Designing a minibinder against a BppU N-terminal domain-containing protein

The target is a BppU N-terminal domain-containing protein from Rhizobiaceae.

Target sequence: MFEARFEQVSNRADWVQPFEIVDDDTGETITDFTGVEVTIEVREQGSSYARLSASIDNGKITDLGNGVLEWQFPRSDMTGLCSGSYEIGVTIERDDLTTQYLIGIVPIVDGIVSI

Starting binder: RSPMERAYLSAKELKEIGASKGVKEVYLMPLDPENDGAPDDEIEVLMLIFFKSGILRIYPRVTMKEAREAIEGLQ

Modelled complex:
């Protein structure tokens, strides 16, 4: 399986990622999320359970304007994750249709103690 | 291992991405690997563009023709 490799994130830090989604039908960035739900899930490889879940509905995806969304996991969410490679998926719900894509892997690394 | 870029993009196209001032990386994942031999307007991919600004652009489904056009427009 070939997948994108995200930059590593610490399990002792906030994880903040701005992103855009291009509409399959128009070829333009989606800028109006009325009636659209977007969910980012992070799970251990081979697991059916999301260890992290961000959505517009749960407030962990915010709309920054002009089509830019931002997922956010505070340090308190991150601290429960063991180091390892995690899969990132995106789910888009629109017009009674749900689509899901595996977009890559992220290395989660143990936070360093200041020395 | 940036292998999907190499499988679908020419050496010239890879060089143009590397010269881009705003793009960090492009990833292409085929949505149907059995279509590898198909024309560019029939091969569909998930495309990710990581910008140097830190923004990630997700193209959940584009043809390789559309992907090449989008990449060209970044230059």
């Amino acid at each position: 399986m070939f997948e994108a490799r995200f930059e590593q994130v610490s399990n002792r830090a906030d994880w903040v990622q701005p992103f855009e989604i291009v509409d399959d039908d128009t070829g333009e960035t989606i800028t109006d999320f009325t009636g659209v739900e977007v969910t980012i899930e992070v799970r251990e490889q081979g697991s059916s359970y999301a260890r992290l879940s961000a959505s517009i509905d749960n407030g962990k995806i915010t709309d920054l304007g002009n089509g830019v969304l931002e997922w956010q996991f505070p340090r308190s969410d991150m601290t429960g994750l063991c180091s390892g490679s995690y899969e990132i998926g995106v789910t888009i719900e629109r017009d009674d249709l749900t689509t899901q894509y595996l977009i890559g892997i992220v290395p989660i690394v143990d936070g360093i103690v200041s020395i | 291992r940036s292998p999907m870029e190499r499988a679908y993009l020419s050496a010239k196209e890879l060089k143009e991405i590397g010269a881009s001032k705003g793009v960090k990386e492009v990833y292409l994942m085929p949505l149907d690997p059995e279509n590898d031999g198909a024309p560019d307007d029939e091969i569909e991919v998930l495309m990710l563009i990581f910008f140097k600004s830190g923004i990630l652009r997700i193209y959940p489904r584009v043809t390789m023709k559309e992907a090449r056009e989008a990449i060209e427009g970044l230059q």

All structures and outcomes here are computed predictions, untested by experiment.

The first candidate is Leu48→Phe + Ile58→Lys + Arg61→His. Binder Leu48 rests against target Ile103, Ile58 makes backbone hydrogen bonds with target Glu20 and Val22, and Arg61 meets target Asp24. The result is a far poorer predicted binder. The binder shifts, Phe48 meets target Ala4, and the bonds at 58 and contact at 61 vanish. A charge near the target's hydrophobic side chains may upset the strand pairing, though no substitution is isolated.

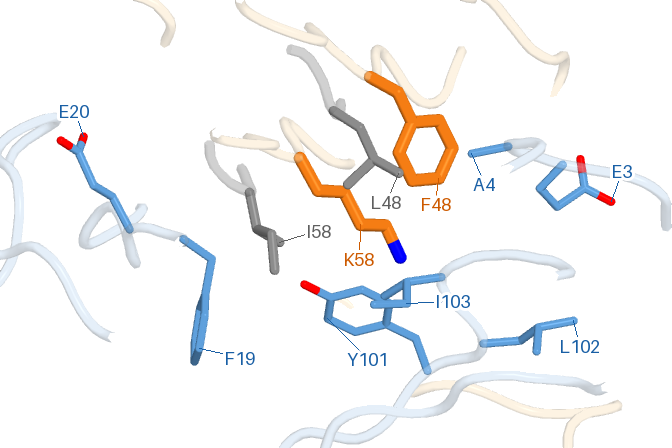
Ile58→Lys and Leu48→Phe near target Ala4, Tyr101 and Ile103, with old side chains gray, new ones orange and target residues blue. In every panel, a dashed line is a polar contact in that particular model; the description keeps to bonds found in a majority of the models.

Next comes Leu48→Ile + Pro60→Met. The leucine contacts target Ile103, while the proline, just past the binder's third strand, sits against target Ile21 and Tyr101. This is predicted to be severely damaging. The binder moves, Ile48 only grazes Ile103, and Met60 finds no lasting partner. Proline's rigid ring may help seat the strand's end.

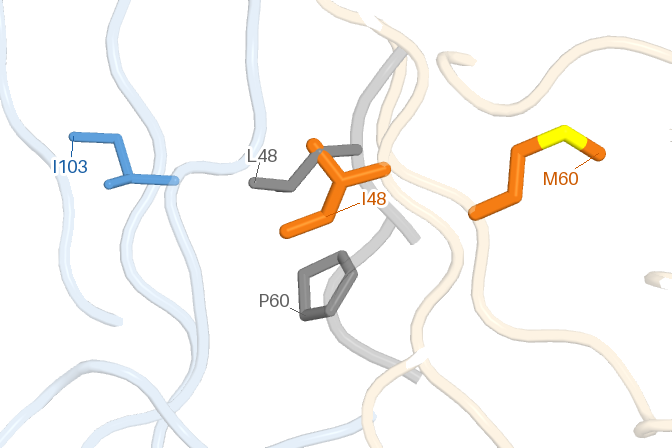
Pro60→Met and Leu48→Ile near target Ile103, with the old binder overlaid on the new pose.

Arg1→Gln + Glu42→Asp changes two loop residues that make no consistent contact with the target. The candidate is a better predicted binder and becomes the running best. Neither new residue engages the target, so contacts do not explain the gain.

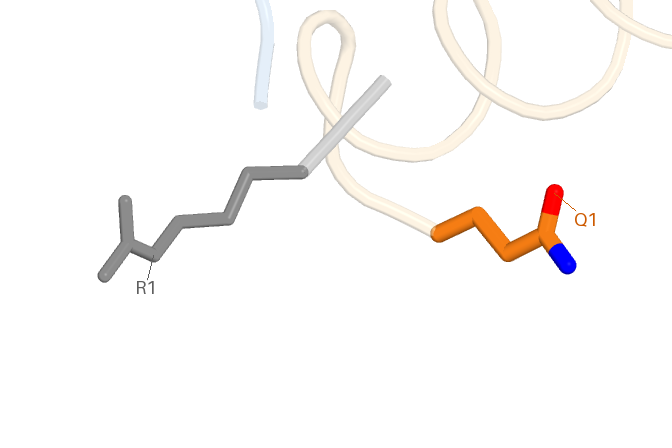
Arg1→Gln, with the old binder overlaid on the new pose and no target residue close enough to draw.

In Ala7→Phe + Met29→Arg + Pro39→Asp, the helical alanine touches target Phe2, the first-strand methionine touches target Phe2 and Glu3, and the proline has no stable partner. Predicted binding is poorer. Arg29 forms a salt bridge with Glu3 and a hydrogen bond to the backbone of target Leu102, but neither it nor Phe7 holds Phe2. The polar gains may not repay the lost hydrophobic packing.

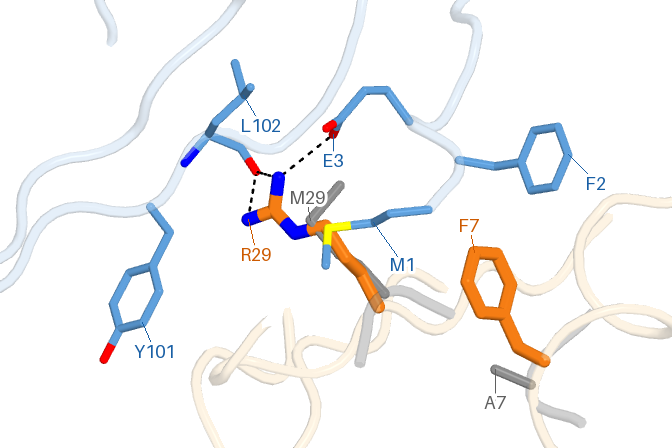
Met29→Arg and Ala7→Phe near target Phe2, Glu3 and Leu102.

Arg57→Tyr + Ile58→Trp alters the third strand, where the arginine forms a salt bridge with target Glu20 and touches target Val22, and the isoleucine pairs with the backbone of both. The pair is predicted to be damaging. Trp58 keeps the pairing and adds contacts with target Ile21, Val90, Ile92 and Tyr101, while Tyr57 merely leans on Glu20. Losing the salt bridge may outweigh the added packing, or tryptophan may be too bulky.

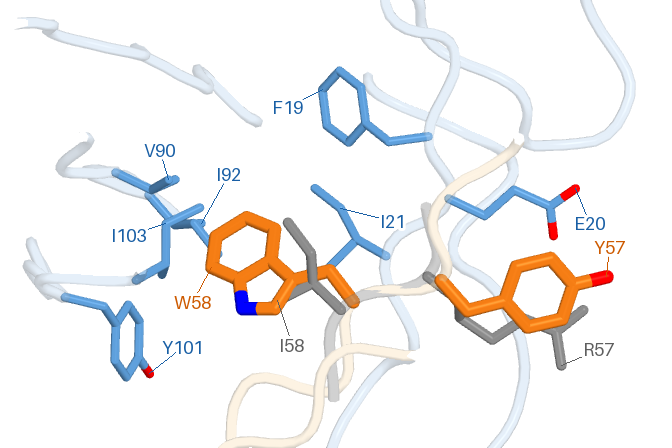
Ile58→Trp and Arg57→Tyr near target Glu20, Ile21, Ile92 and Tyr101.

Met4→Tyr + Met29→Leu replaces two methionines lying against target Phe2, the second also reaching target Glu3. This makes a poorer predicted binder. Leu29 keeps both partners, but Tyr4 leaves Phe2, as does binder Tyr8, and binder Arg61 loses target Asp24. Weaker coverage of Phe2 by the helix is a plausible cause.

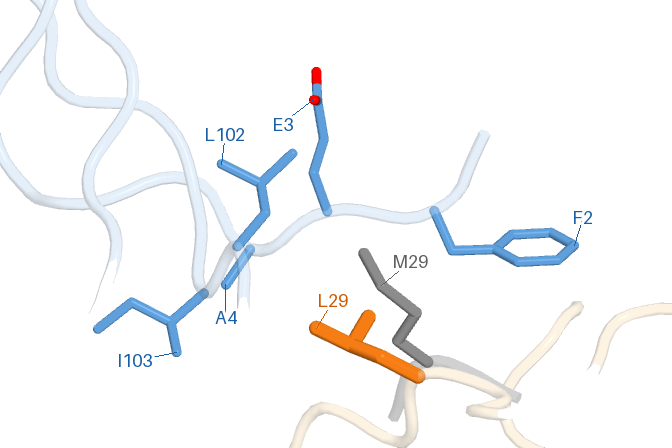
Met29→Leu near target Phe2, Glu3 and Ala4.

Ser10→Ala + Ile17→Arg + Ala19→Lys involves first-helix positions with no regular target contact. The combination is predicted to be advantageous and joins Gln1 and Asp42 in the running best. The new residues also stay off the target. All three favor helices and might steady the fold, but the contacts offer no explanation.

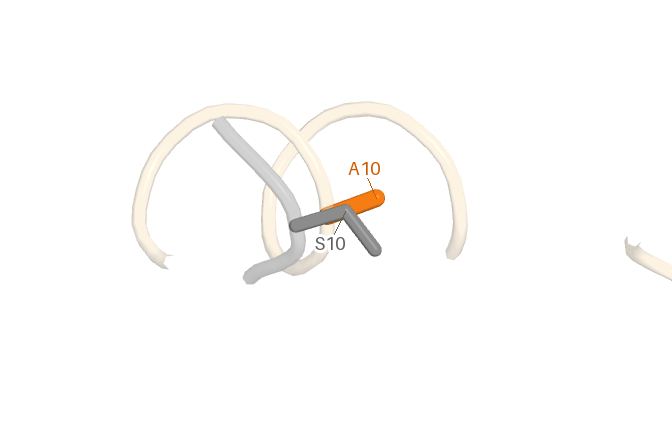
Ser10→Ala, with no target residue close enough to draw.

With Phe50→Ile + Ile58→Asn, the binder exchanges a second-strand ring resting on target Phe6 and the residue paired with target Glu20 and Val22. Predicted binding is far poorer. Asn58 keeps the backbone bonds, but Ile50 only brushes target Arg5, and binder Leu46 and Leu48 both lose target Ile103. Strand pairing apparently needs hydrophobic packing beside it.

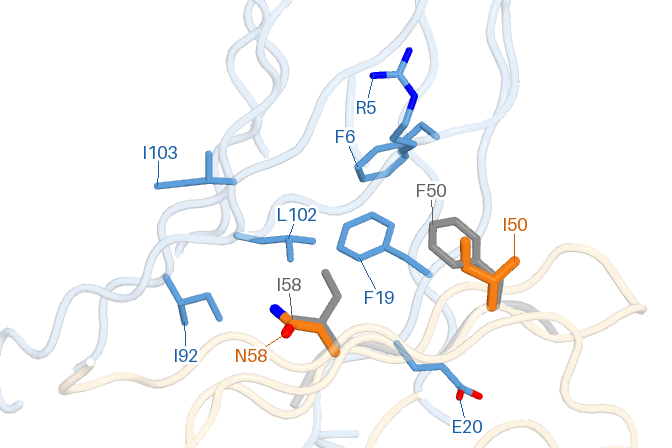
Ile58→Asn and Phe50→Ile near target Arg5, Phe6, Glu20 and Ile103.

Tyr8→Phe + Ile55→Val trims a helix residue touching target Phe2 and a strand residue touching target Pro18 and Glu20. Both are predicted to be tolerated, leaving the running best unchanged. Those contacts all survive, suggesting that the hydroxyl and the extra carbon contribute little.

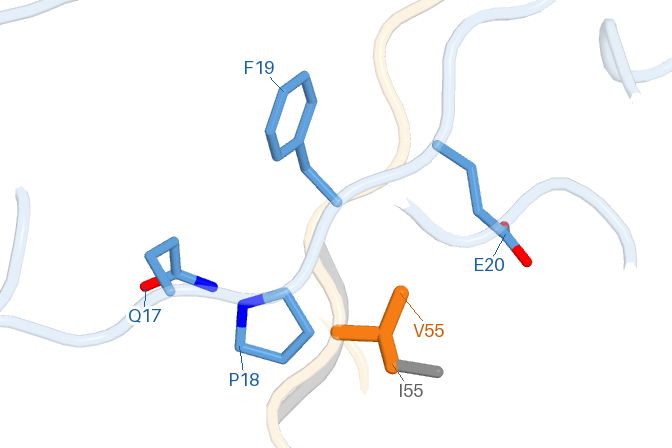
Ile55→Val near target Pro18 and Glu20.

In Gly37→Asn + Ile55→Arg + Arg61→Lys, the glycine has no regular partner, the isoleucine lies over target Pro18 and Glu20, and the arginine meets target Asp24. Predicted binding is about the same, and nothing is carried forward. Arg55 trades Pro18 for target Val68 and a salt bridge with Glu20, while Lys61 makes a backbone hydrogen bond to Asp24. Since binder Arg57 already pairs with Glu20, another charge may add little.

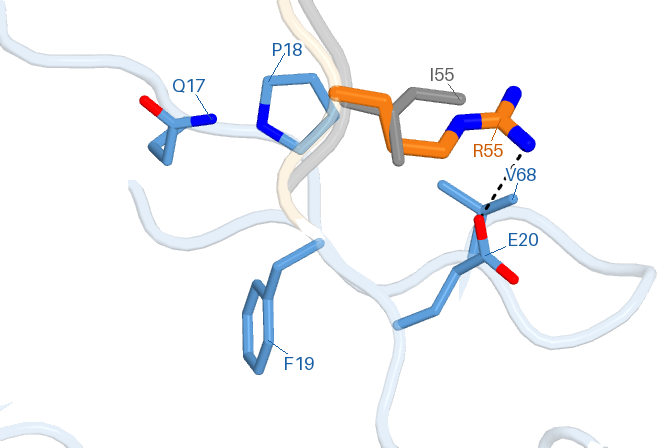
Ile55→Arg near target Pro18, Glu20 and Val68.

Tyr27→Phe + Leu46→Val + Leu56→Glu spans three strands. The tyrosine touches target Glu3 and Ala4 and hydrogen-bonds to the backbone of target Arg5, Leu46 meets target Ile103, and Leu56 nestles among target Phe6, Phe19 and Trp71. The set is predicted to be damaging. Phe27 loses the hydrogen bond, Val46 meets target Tyr101 instead, and Glu56 loses Trp71. A carboxylate among aromatic rings is probably costly, although the other changes may contribute.

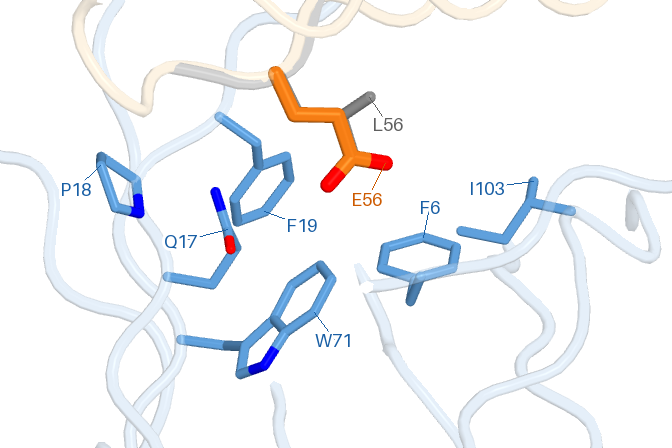
Leu56→Glu near target Phe6, Phe19 and Trp71.

Leu31→Gln + Phe50→Trp + Arg61→Met replaces residues that respectively graze target Tyr101, rest on target Phe6 and touch target Asp24. The candidate is an equivalent predicted binder and is not kept. Gln31 has no lasting contact, Trp50 holds Phe6 and adds target Gln17, and Met61 makes a backbone hydrogen bond to Asp24. Position 50 seems to accept a larger ring, though binder Leu56 loses target Trp71.

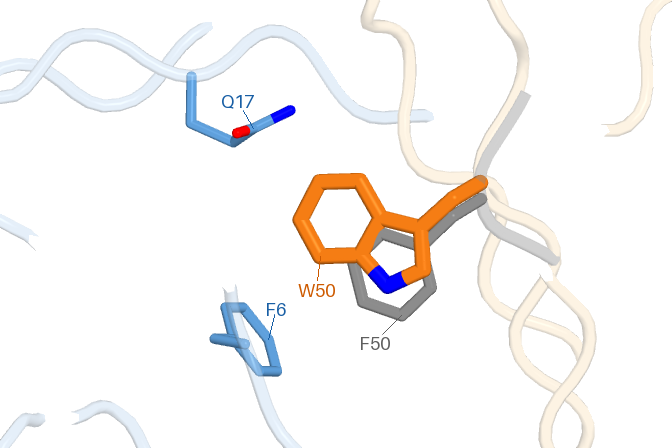
Phe50→Trp near target Phe6 and Gln17.

Phe50→Leu + Arg57→His changes the ring on target Phe6 and the arginine spanning target Glu20 and Val22. A poorer predicted binder results. Leu50 lets go of Phe6, and His57 offers Glu20 a hydrogen bond in place of the salt bridge. Either loss could matter, and both echo earlier candidates.

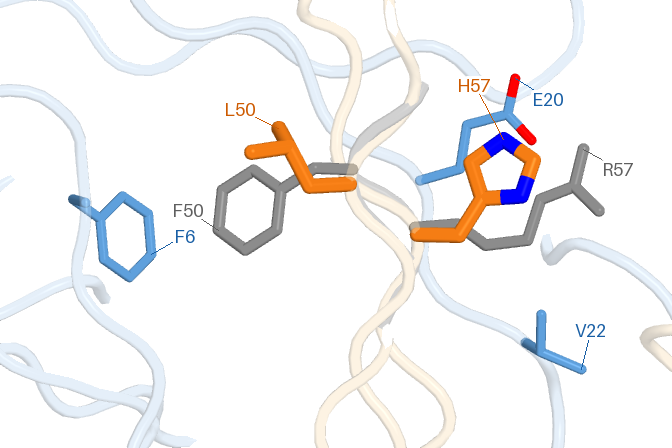
Arg57→His and Phe50→Leu near target Phe6, Glu20 and Val22.

In Leu48→Trp + Tyr59→Phe, the old residues contact target Ile103 and Val22 respectively. The prediction is that this is damaging. Phe59 retains Val22, but Trp48 lies against target Ala4 and Phe6, and binder Leu46 also loses Ile103. The large ring may pry the second strand away from that residue.

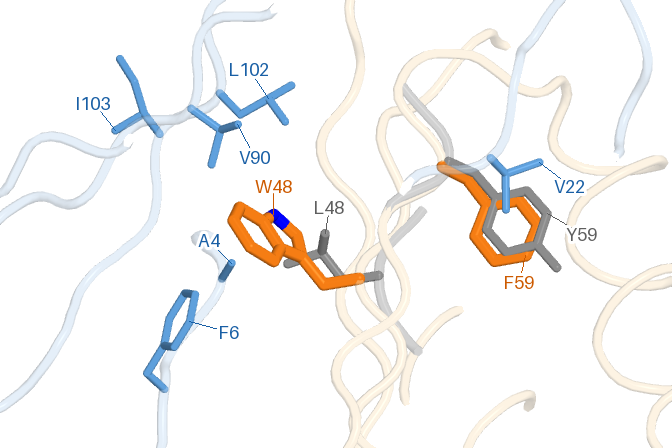
Leu48→Trp and Tyr59→Phe near target Ala4, Phe6, Val22 and Ile103.

Arg17→Glu + Met29→Ile reverses a helix charge outside the interface and replaces the methionine on target Glu3. It is predicted to be tolerated, and the running best stands. Glu17 stays clear of the target and Ile29 only skims target Phe2, Glu3 and Ala4, so firm packing at 29 looks dispensable.

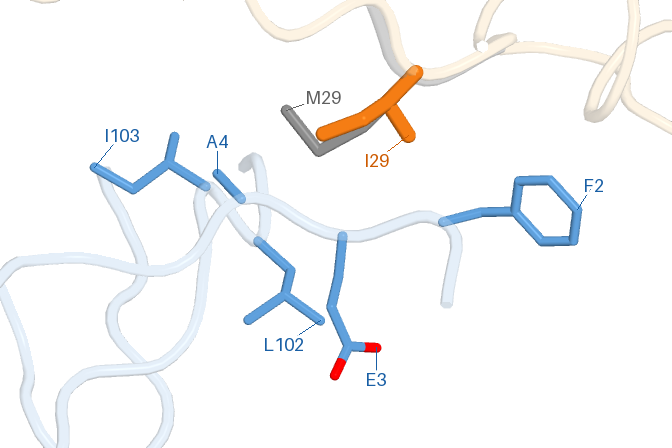
Met29→Ile near target Phe2, Glu3 and Ala4.

Glu5→Tyr + Leu56→Val changes a helix residue in faint contact with target Phe2 and the leucine among target Phe6, Phe19 and Trp71. Predicted binding holds level, so neither is adopted. Tyr5 remains peripheral, and Val56 keeps its backbone bonds but, of the three rings, only Phe6. Neighbors may compensate, as binder Leu48 gains Phe6 and binder Ile55 gains Phe19.

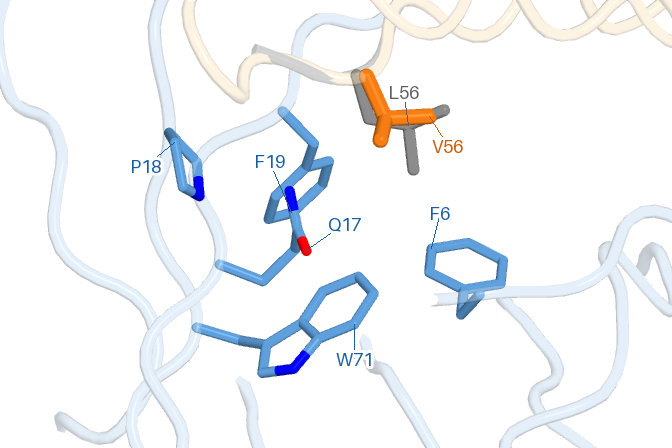
Leu56→Val near target Phe6, Phe19 and Trp71.

Leu46→Trp + Leu48→Tyr + Leu56→Met replaces both leucines on target Ile103 and the one in the target's aromatic cluster. This is a poorer predicted binder. Their contacts persist, with Trp46 adding target Tyr101 and Tyr48 adding target Ala4 and Phe6, so the contacts leave the decline unexplained. Crowding by the larger rings is one possibility.

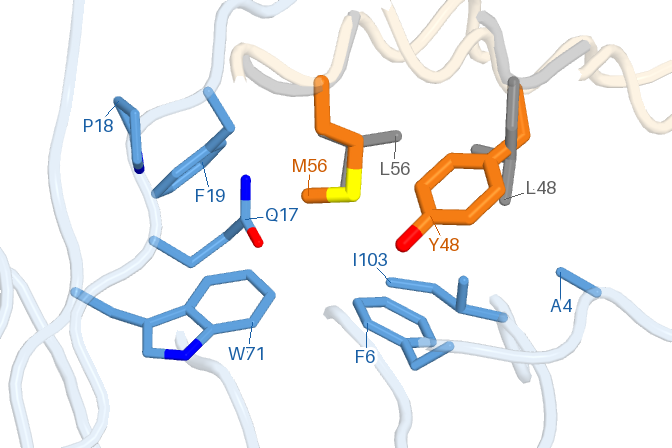
Leu56→Met and Leu48→Tyr near target Ala4, Phe6, Trp71 and Ile103.

The best design overall is the seventh candidate, carrying Arg1→Gln + Ser10→Ala + Ile17→Arg + Ala19→Lys + Glu42→Asp. It is a far better predicted binder than the start, with a confidently modelled interface.

Final binder: QSPMERAYLAAKELKERGKSKGVKEVYLMPLDPENDGAPDDDIEVLMLIFFKSGILRIYPRVTMKEAREAIEGLQ

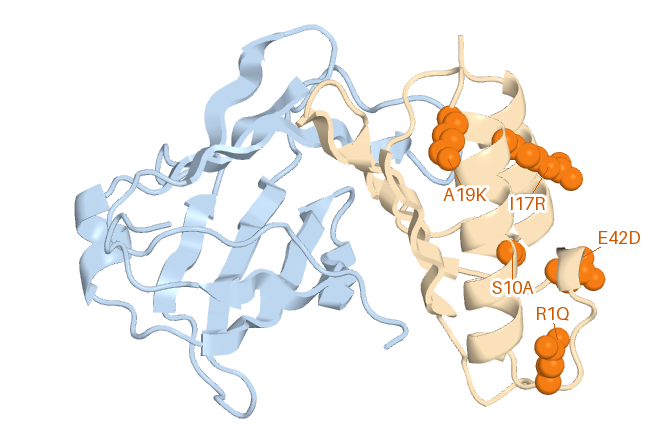
The final complex, with the target pale blue, the binder pale orange and side chains that differ from the start as orange spheres.

Against this target, the predictions favor a binder strand whose positions 56 and 58 pair with the backbone of target Pro18, Glu20 and Val22, supported by hydrophobic side chains of moderate size. On the binder, that means isoleucine at 58, leucine or valine at 56, and leucines at 46 and 48 against target Ile103. They also favor an aromatic ring at 50 for target Phe6, arginine at 57 for target Glu20, proline at 60 for target Ile21 and Tyr101, and a helix covering target Phe2. Binder positions 55 and 61 are more permissive.

Since substitutions always come in groups, these preferences are inferences. They argue against charged or polar side chains at 56 and 58, bulky rings at 48 and 58, and smaller aliphatic residues at 50. Extra contacts do not reliably help, and both predicted gains come from changing the helix and loops outside the interface while leaving the contacting residues in place.